The target is the killer suppression protein HigA from Gordonia namibiensis.

Target sequence: MIVRYGSGKDRKLASDMKLARRDLGDQQAKGLAKRIKQLESADTLGDVFPPAPGKWHWLTGDRAGQAAGTIKDGLRLIIEPNNGEENPPRDATVVTVVEVSEHYEKRR

Starting minibinder sequence: MSKAQKKFVEKAREVIKVLDLYTDEDDVQDAKDYLNEELGDLAGEVEGEIDNFLDALRAYVKAKKKARKALFGEDDN

Structure prediction before any mutation:
């Protein structure tokens, strides 16, 4: 899929391993790179959901329409699909990284 | 087979379909969570089968990691 970024900060975290290791530590930086690579390698957003690894799931409440995947140690990658109104979100071929987040998520 | 065993086989086969995506122990834990969620209350009836499958999956990701290390040296960290 095509991966877009809502901010230059998140783009740099995803693309600059030295910066990511500095800001996140080694294990979380590797985990972030792994999640981004998973998104880039998948044909559609639906392909990253279970049974694929990453525990990708839809969020609710304030973040309805966004999905989260697990990075490491409570860190998660929050994305939103860039799909047309006629396409289900799972068929999206373009996603935007909204946030790399440590907080408790409102889901389920 | 029991209902629980049939559903376990169905869901374990779904993991097998995407086995190439499994690279480390964190991914094995994700498969465990997937199987427990999909089986729900039936998971208790097939705990042994789940454990055996996860042991095989761990062996697979360990062998895959070792092979990649031998070929590419990417796991020197």
């Amino acid at each position: 899929m095509i991966v877009r970024y809502g901010s230059g900060k998140d783009r740099k975290l995803a693309s600059d391993m030295k910066l990511a290791r500095r800001d996140l530590g080694d294990q979380q930086a590797k985990g972030l790179a792994k999640r981004i690579k998973q998104l880039e390698s998948a044909d559609t957003l639906g392909d990253v959901f279970p049974p694929a690894p990453g525990k990708w799931h839809w969020l609710t409440g304030d973040r309805a329409g966004q999905a989260a995947g697990t990075i490491k140690d409570g860190l998660r990658l929050i994305i939103e699909p860039n799909n047309g109104e006629e396409n289900p979100p799972r068929d999206a071929t373009v996603v935007t990284v909204v946030e790399v987040s440590e907080h408790y998520e409102k889901r389920r | 087979m029991s209902k629980a065993q049939k559903k376990f086989v169905e869901k374990a086969r779904e993991v097998i379909k995407v086995l190439d995506l499994y690279t480390d122990e964190d991914d094995v834990q994700d498969a465990k969570d997937y199987l427990n969620e999909e089986l729900g209350d039936l998971a208790g009836e097939v705990e042994g089968e789940i454990d055996n499958f996860l042991d095989a999956l761990r062996a697979y990701v360990k062998a895959k990691k070792k092979a990649r290390k031998a070929l590419f040296g990417e796991d020197d960290n």

All structures and outcomes described here were computed, not measured.

The first design made the edits V15I and D24G in the starting binder. V15, in helix 1, only grazed target P51, while the loop residue D24 formed a salt bridge with target K34. The design ranked far lower, and no reliable binding pose emerged. Glycine removes the carboxylate and loosens the backbone, either of which could have mattered, although V15I may have contributed. Edits were kept only when a design outranked the parent sequence, meaning the best so far, so both were dropped.

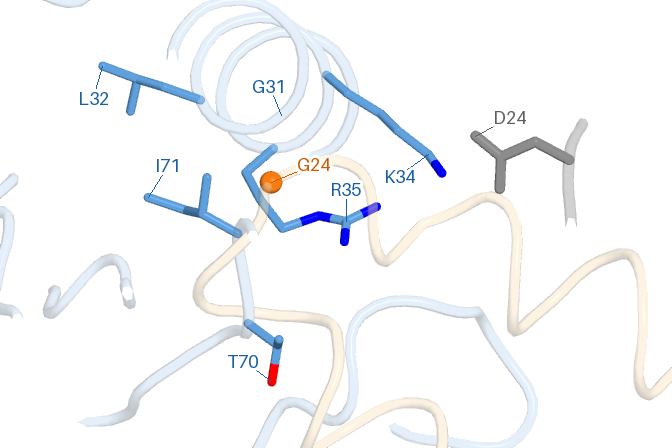
D24G is overlaid on the earlier pose near target K34 and R35, with the old side chain in gray, the new residue in orange and target residues in blue. In every panel, a dashed line is a polar contact in that particular model; the discussion ignores those that don't recur across predictions.

The next design paired D24W with N77W. Binder D24 had bridged to target K34, and N77, at the binder's C terminus, had brushed target K30. The calculation strongly disfavored this pair and could not place the binder with confidence. Loss of the acid at position 24 was common to both designs so far, making it the likelier cause.

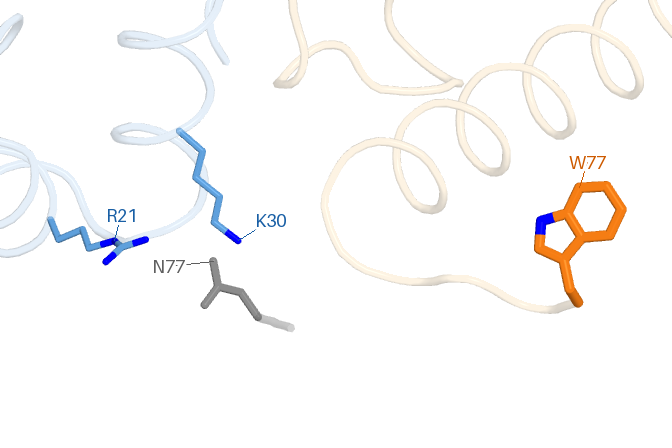
N77W is overlaid on the earlier pose beside target R21 and K30.

D33E, Y34A and N77G came together. In binder helix 2, D33 had formed a salt bridge with target K55 and Y34 had rested on target P50 and P51, while the terminal N77 hardly reached the target. The design was predicted to bind far worse. Its pose was uncertain, perhaps because alanine was too small to cover the prolines, though the three effects could not be separated.

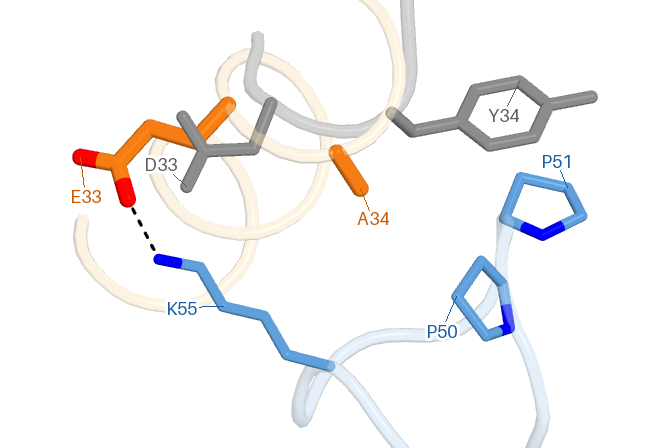
Y34A and D33E are shown with target P50, P51 and K55.

Another helix 2 design combined D27A and Y34W. Binder D27 had paired with target K34 and lain against target P53, and Y34 had covered target P50 and P51. This design ranked far below the parent sequence, with no dependable pose. Either the missing charge or the bulkier ring could have been responsible.

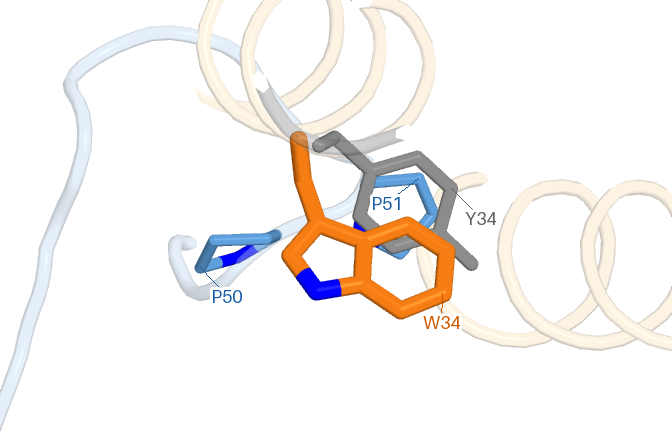
Y34W is overlaid on the earlier pose next to target P50 and P51.

The single edit L19A shortened a helix 1 residue that had no consistent contact with the target. It was predicted to strengthen binding and entered the parent sequence. A19 made no steady contact either, and packing was lost between binder E14 and target P51, binder L21 and target A52, and binder D30 and target P53. The contacts did not explain the gain.

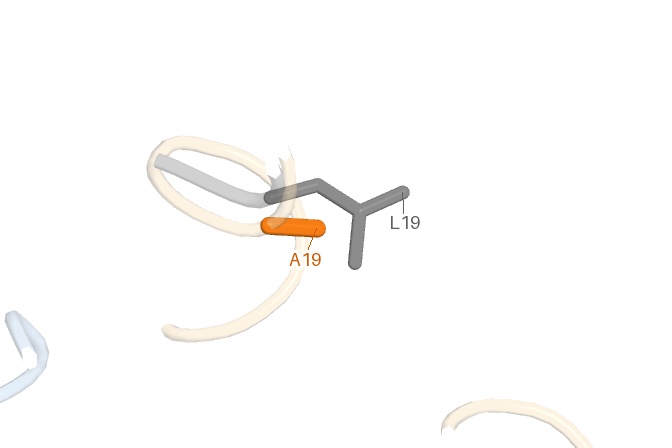
L19A is shown with no target residue near enough to be drawn.

L21F and T23Q followed. L21, in helix 1, had leaned on target P53, and the loop residue T23 had only skimmed target K34. The design ranked higher, and both edits were carried forward. F21 kept the P53 contact and also reached target Q38, A42, D47 and A52, while Q23 lay along target K34 and hydrogen-bonded to its backbone. The ring probably filled the space between a target helix and loop more fully, and the longer polar side chain may have anchored the binder's loop, but neither edit was tested alone.

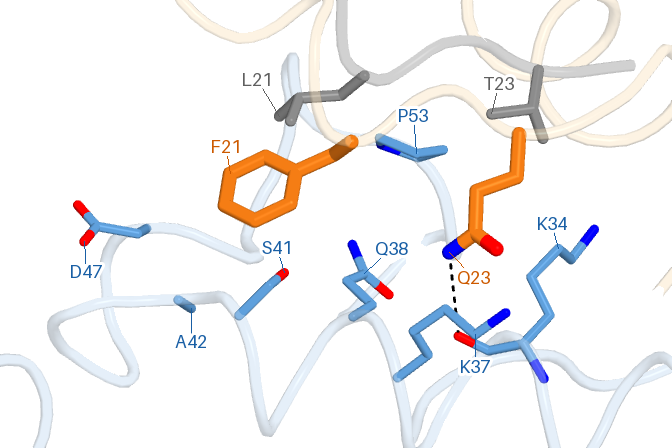
L21F and T23Q are shown among target K34, Q38, A42, D47 and P53.

The next edits were K6E, V18K and Y34W. In binder helix 1, K6 had no steady partner and V18 sat against target P51 and A52, while Y34 in helix 2 met target P50 and P51. The calculation favored the design, and all three edits joined the parent sequence. K18 retained valine's packing and added a salt bridge to target D47 and a hydrogen bond to its backbone. W34 contacted P51, and E6 stayed out of the interface. Lysine's long hydrocarbon stem and charged tip offered a plausible, though unisolated, explanation. Tryptophan's acceptance here also cast suspicion on D27A in the earlier pairing.

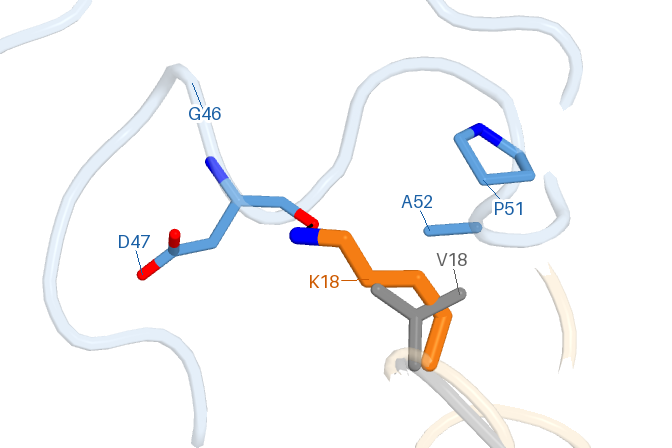
V18K is shown beside target D47, P51 and A52.

E14Y, Q23I and D26A were then combined. Binder E14 had been at the fringe of target P51, Q23 had bonded to the backbone of target K34, and D26 in helix 2 had formed a salt bridge with target K72. The result was expected to be a much weaker binder. Y14 remained marginal, I23 touched K34 without the hydrogen bond, and A26 lost the bridge. Replacing polar partners with hydrocarbon at these lysines probably accounted for the drop.

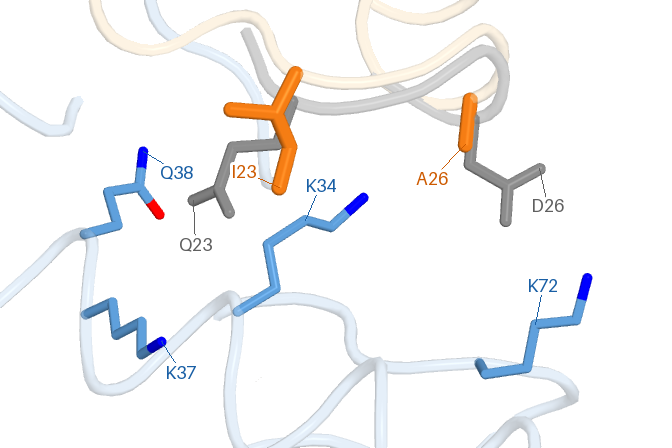
Q23I and D26A are shown with target K34, K37, Q38 and K72.

A related design carried E14N, Q23A and D24E. Binder E14 had little contact with target P51, whereas Q23 and D24 held target K34 by its backbone and its charge, respectively. It ranked far lower, and the binder could not be placed reliably. Alanine cannot make glutamine's side-chain hydrogen bond, and glutamate may have put its charge too far out, so keeping an acid at position 24 was not enough in this combination.

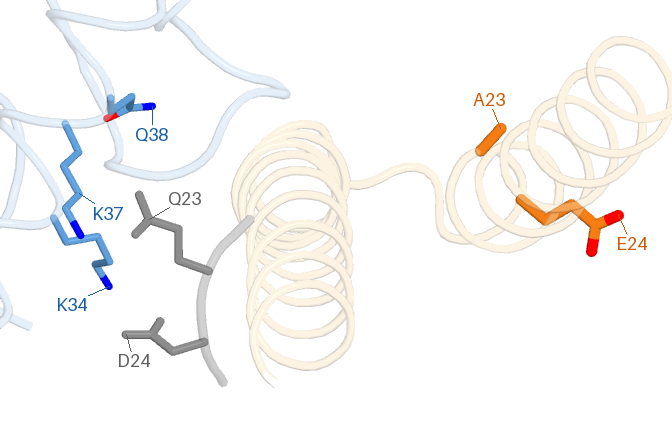
Q23A and D24E are overlaid on the earlier pose near target K34, K37 and Q38.

K18I alone replaced the binder lysine that engaged target D47 and lay across P51 and A52. The edit was predicted to weaken binding greatly. I18 still met P51 and A52, but the salt bridge and hydrogen bond disappeared, and binder F21 lost touch with target Q38, D47 and A52. Hydrophobic contact thus seemed insufficient here, and the link to D47 may also have helped seat the nearby ring.

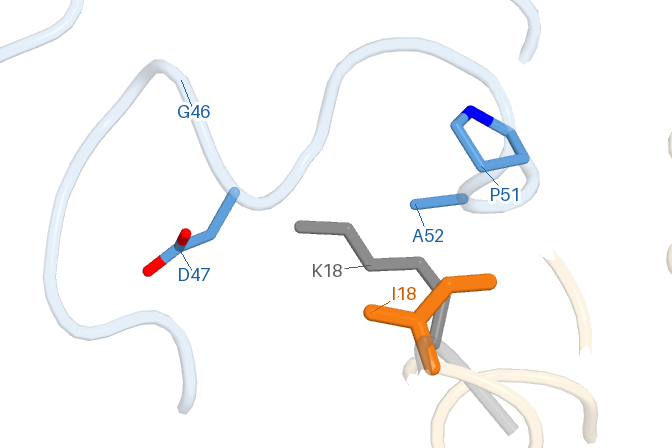
K18I is shown with target D47, P51 and A52.

Y22M changed a binder loop residue that had rested on target P53 and hydrogen-bonded to the backbone of target P51. It was heavily disfavored by the calculation. M22 kept the P53 contact but not the hydrogen bond, and binder Q23 lost its bond to the backbone of target K34. From this design alone, either the missing hydroxyl or the missing ring could have been the cause.

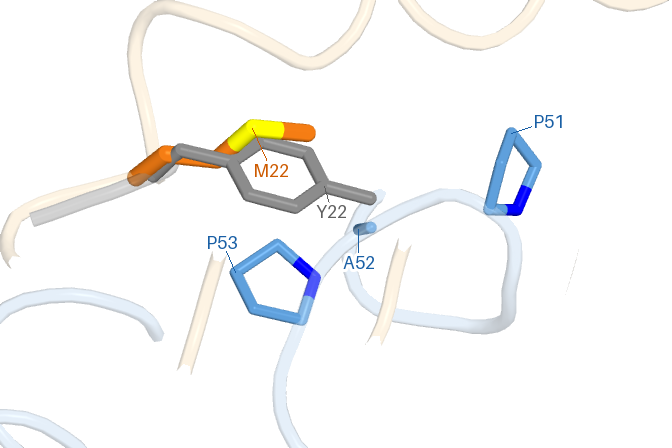
Y22M is shown against target P51, A52 and P53.

K18L and D27S edited one residue in each helix. Binder K18 had been linked to target D47, while D27 by now formed salt bridges with target K34 and R35 and also touched P53. The design was predicted to bind far worse and had no trustworthy pose. Removing charge pairs on both helices was the likely reason, in keeping with the designs containing K18I and D27A.

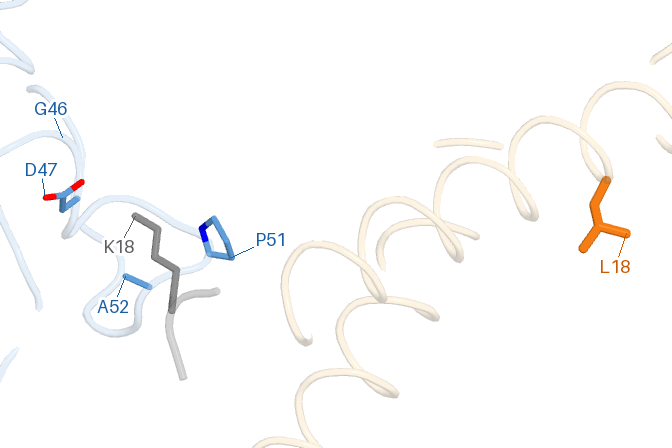
K18L is overlaid on the earlier pose beside target D47, P51 and A52.

Next came E14A, D30Q and D33S. Binder E14 had grazed target P51. In helix 2, D30 had contacted target P53 and K55 and hydrogen-bonded to the backbone of G54, and D33 had paired with target K55. The design ranked lower. A14 stayed peripheral and Q30 preserved the aspartate's contacts, but S33 had no steady partner and binder D27 lost its bridge to target R35. Less negative charge opposite this basic surface was a reasonable explanation.

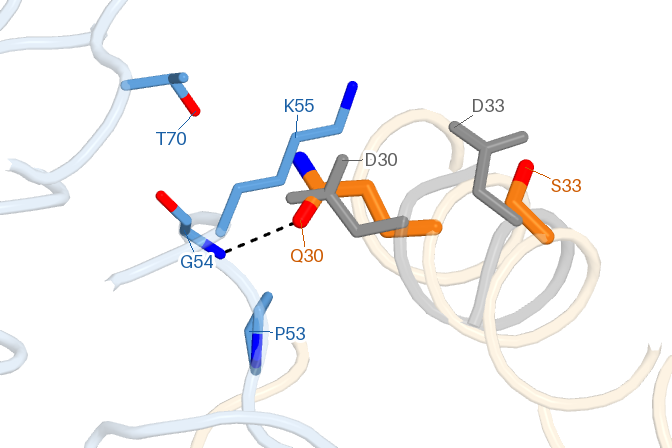
D30Q and D33S are shown with target P53, G54 and K55.

V15I and F21G both lay in helix 1, where V15 scarcely met target P51 and F21 nestled among target Q38, A42, D47, A52 and P53. This design was expected to be a weaker binder. I15 remained marginal and G21 only brushed P53. Around target K34, binder Q23 lost its hydrogen bond and D24 and D27 lost their packing. Removing the ring probably left a gap and unsettled the adjoining loop.

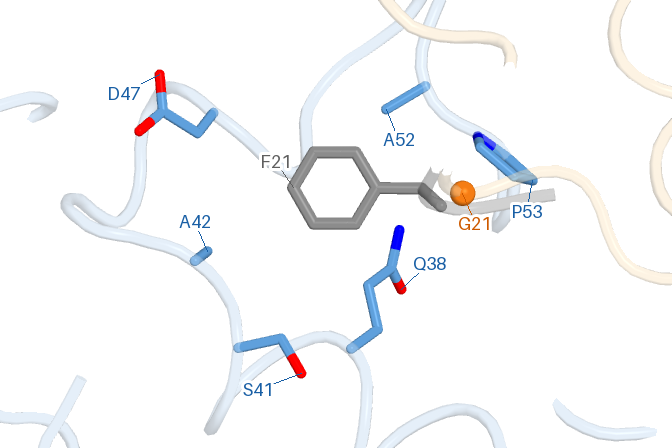
F21G is shown among target Q38, A42, D47, A52 and P53.

D30G and D33N returned to the binder aspartates facing target K55, of which D30 also bonded to the backbone of target G54. The pair ranked far below the parent sequence. Neither new residue held a steady contact, and although binder V15 settled against target P51, binder Q23, D24 and D27 each lost an interaction with target K34. The fall exceeded that of the design with D30Q and D33S, possibly because glycine both gave up the contacts of position 30 and destabilized the helix.

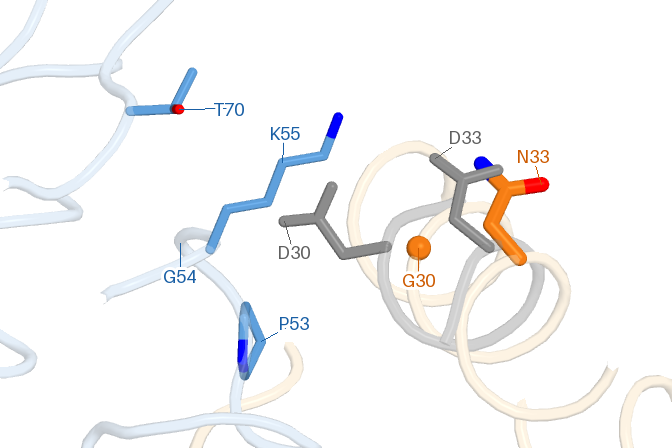
D30G and D33N are shown near target P53, G54 and K55.

Y22F removed only the hydroxyl from the binder tyrosine that bonded to the backbone of target P51 and lay on P53. The design ranked about level with the parent sequence, which kept Y22. F22 maintained the P53 contact without the hydrogen bond. Set beside Y22M, this suggested that the aromatic ring was the important feature, as flat rings stack well against proline.

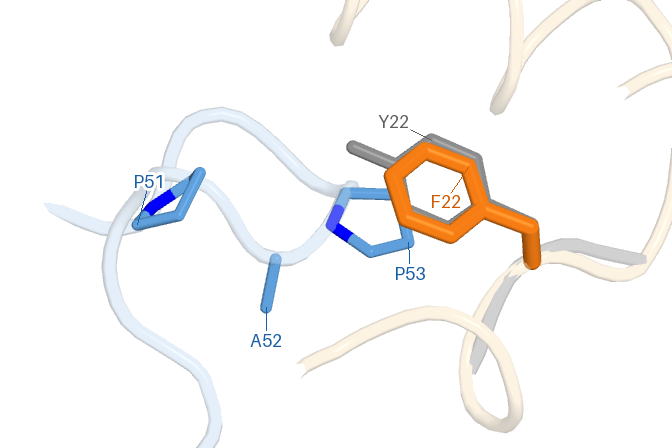
Y22F is shown with target P51, A52 and P53.

Y22I and W34L put aliphatic side chains in place of the binder rings that touched target P53 and P51, respectively. Together they were predicted to weaken binding sharply. Both new residues still reached their prolines and binder E14 gained contact with P51, but binder F21 lost target D47 and binder Q23 lost its backbone hydrogen bond. The latter loss echoed Y22M, hinting that a ring at position 22 helped position the loop, though W34L may have added to the cost.

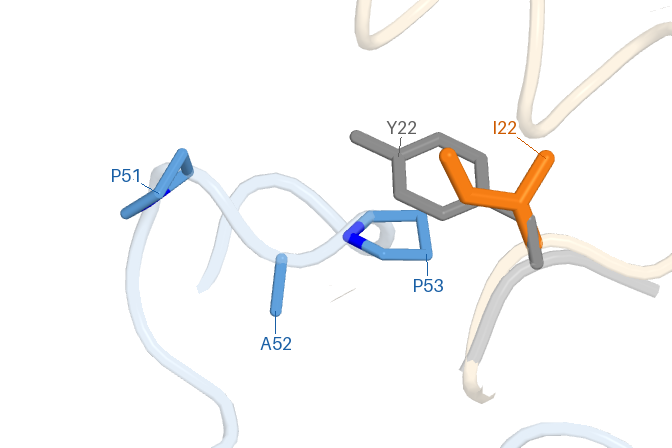
Y22I is shown beside target P51, A52 and P53.

W34M, on its own, replaced the helix 2 tryptophan resting on target P51. The calculation disfavored it. M34 nevertheless touched both P50 and P51, while binder E14 gained contact with target P51 and binder Y22 with target A52. These contacts did not account for the decline, although a rigid ring may have suited the proline surface better than a flexible chain.

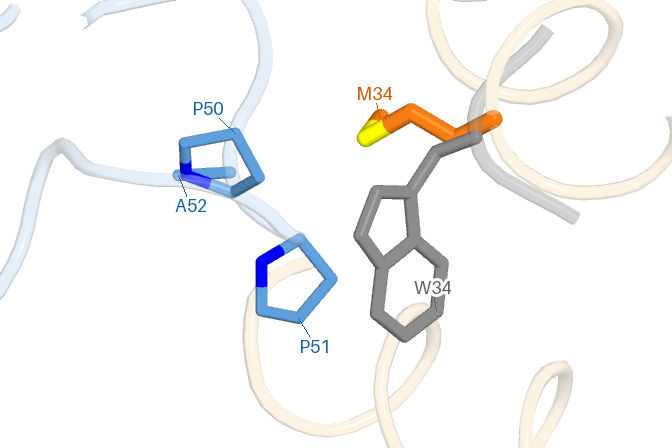
W34M is shown with target P50, P51 and A52.

D26W and D27W changed adjacent residues early in helix 2. Binder D26 had paired with target K72, and D27 with target K34 and R35. The design ranked far lower, and no convincing pose was found. Large neutral rings could not replace those salt bridges and probably crowded the interface as well.

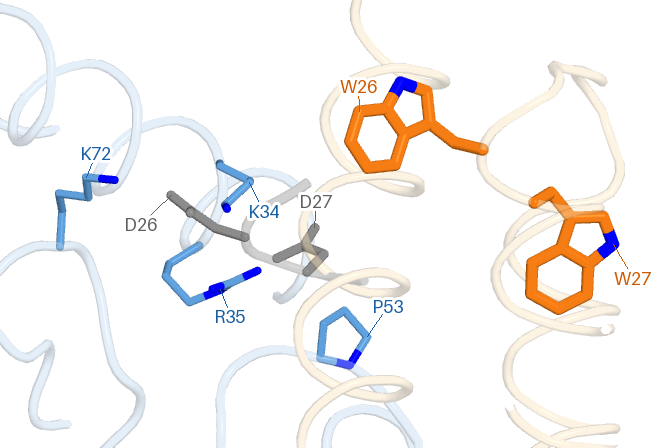
D26W and D27W are overlaid on the earlier pose near target K34, R35, P53 and K72.

The best design overall carried K6E, V18K, L19A, L21F, T23Q and Y34W. It was predicted to bind far better than the starting binder, and its interface was modelled with confidence.

Final sequence: MSKAQEKFVEKAREVIKKADFYQDEDDVQDAKDWLNEELGDLAGEVEGEIDNFLDALRAYVKAKKKARKALFGEDDN

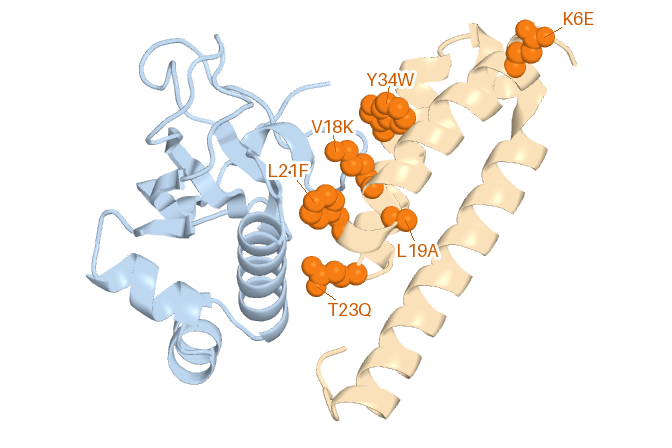
The final complex is shown with the target in pale blue, the binder in pale orange and the side chains that differ from the start as orange spheres.

The predictions favored a binder that surrounded the target's proline-rich loop, P50 to P53, with aromatic rings. Binder F21 spanned from that loop to target Q38 and A42, either tyrosine or phenylalanine served at position 22 against target P53, and tryptophan at position 34 outranked methionine against target P51. At binder position 18, lysine was preferred to isoleucine, probably because it could both lie on the loop and pair with target D47. Alanine at position 19 was favored for reasons the contacts did not reveal.

Around this core, the predictions favored polar side chains matched to the target's basic surface. Binder Q23 bonded to the backbone of target K34, and binder D30 to that of target G54. Among the binder's other aspartates, D24 and D27 paired with target K34, D27 also with R35, D26 with K72 and D33 with K55. These positions were only edited in combinations, so their individual worth remained uncertain. The changes to avoid, by these calculations, were stripping out those acids or replacing them with bulky rings, putting glycine at contact positions, making position 18 purely hydrophobic, and trading the aromatic rings at positions 22 and 34 for nonaromatic chains.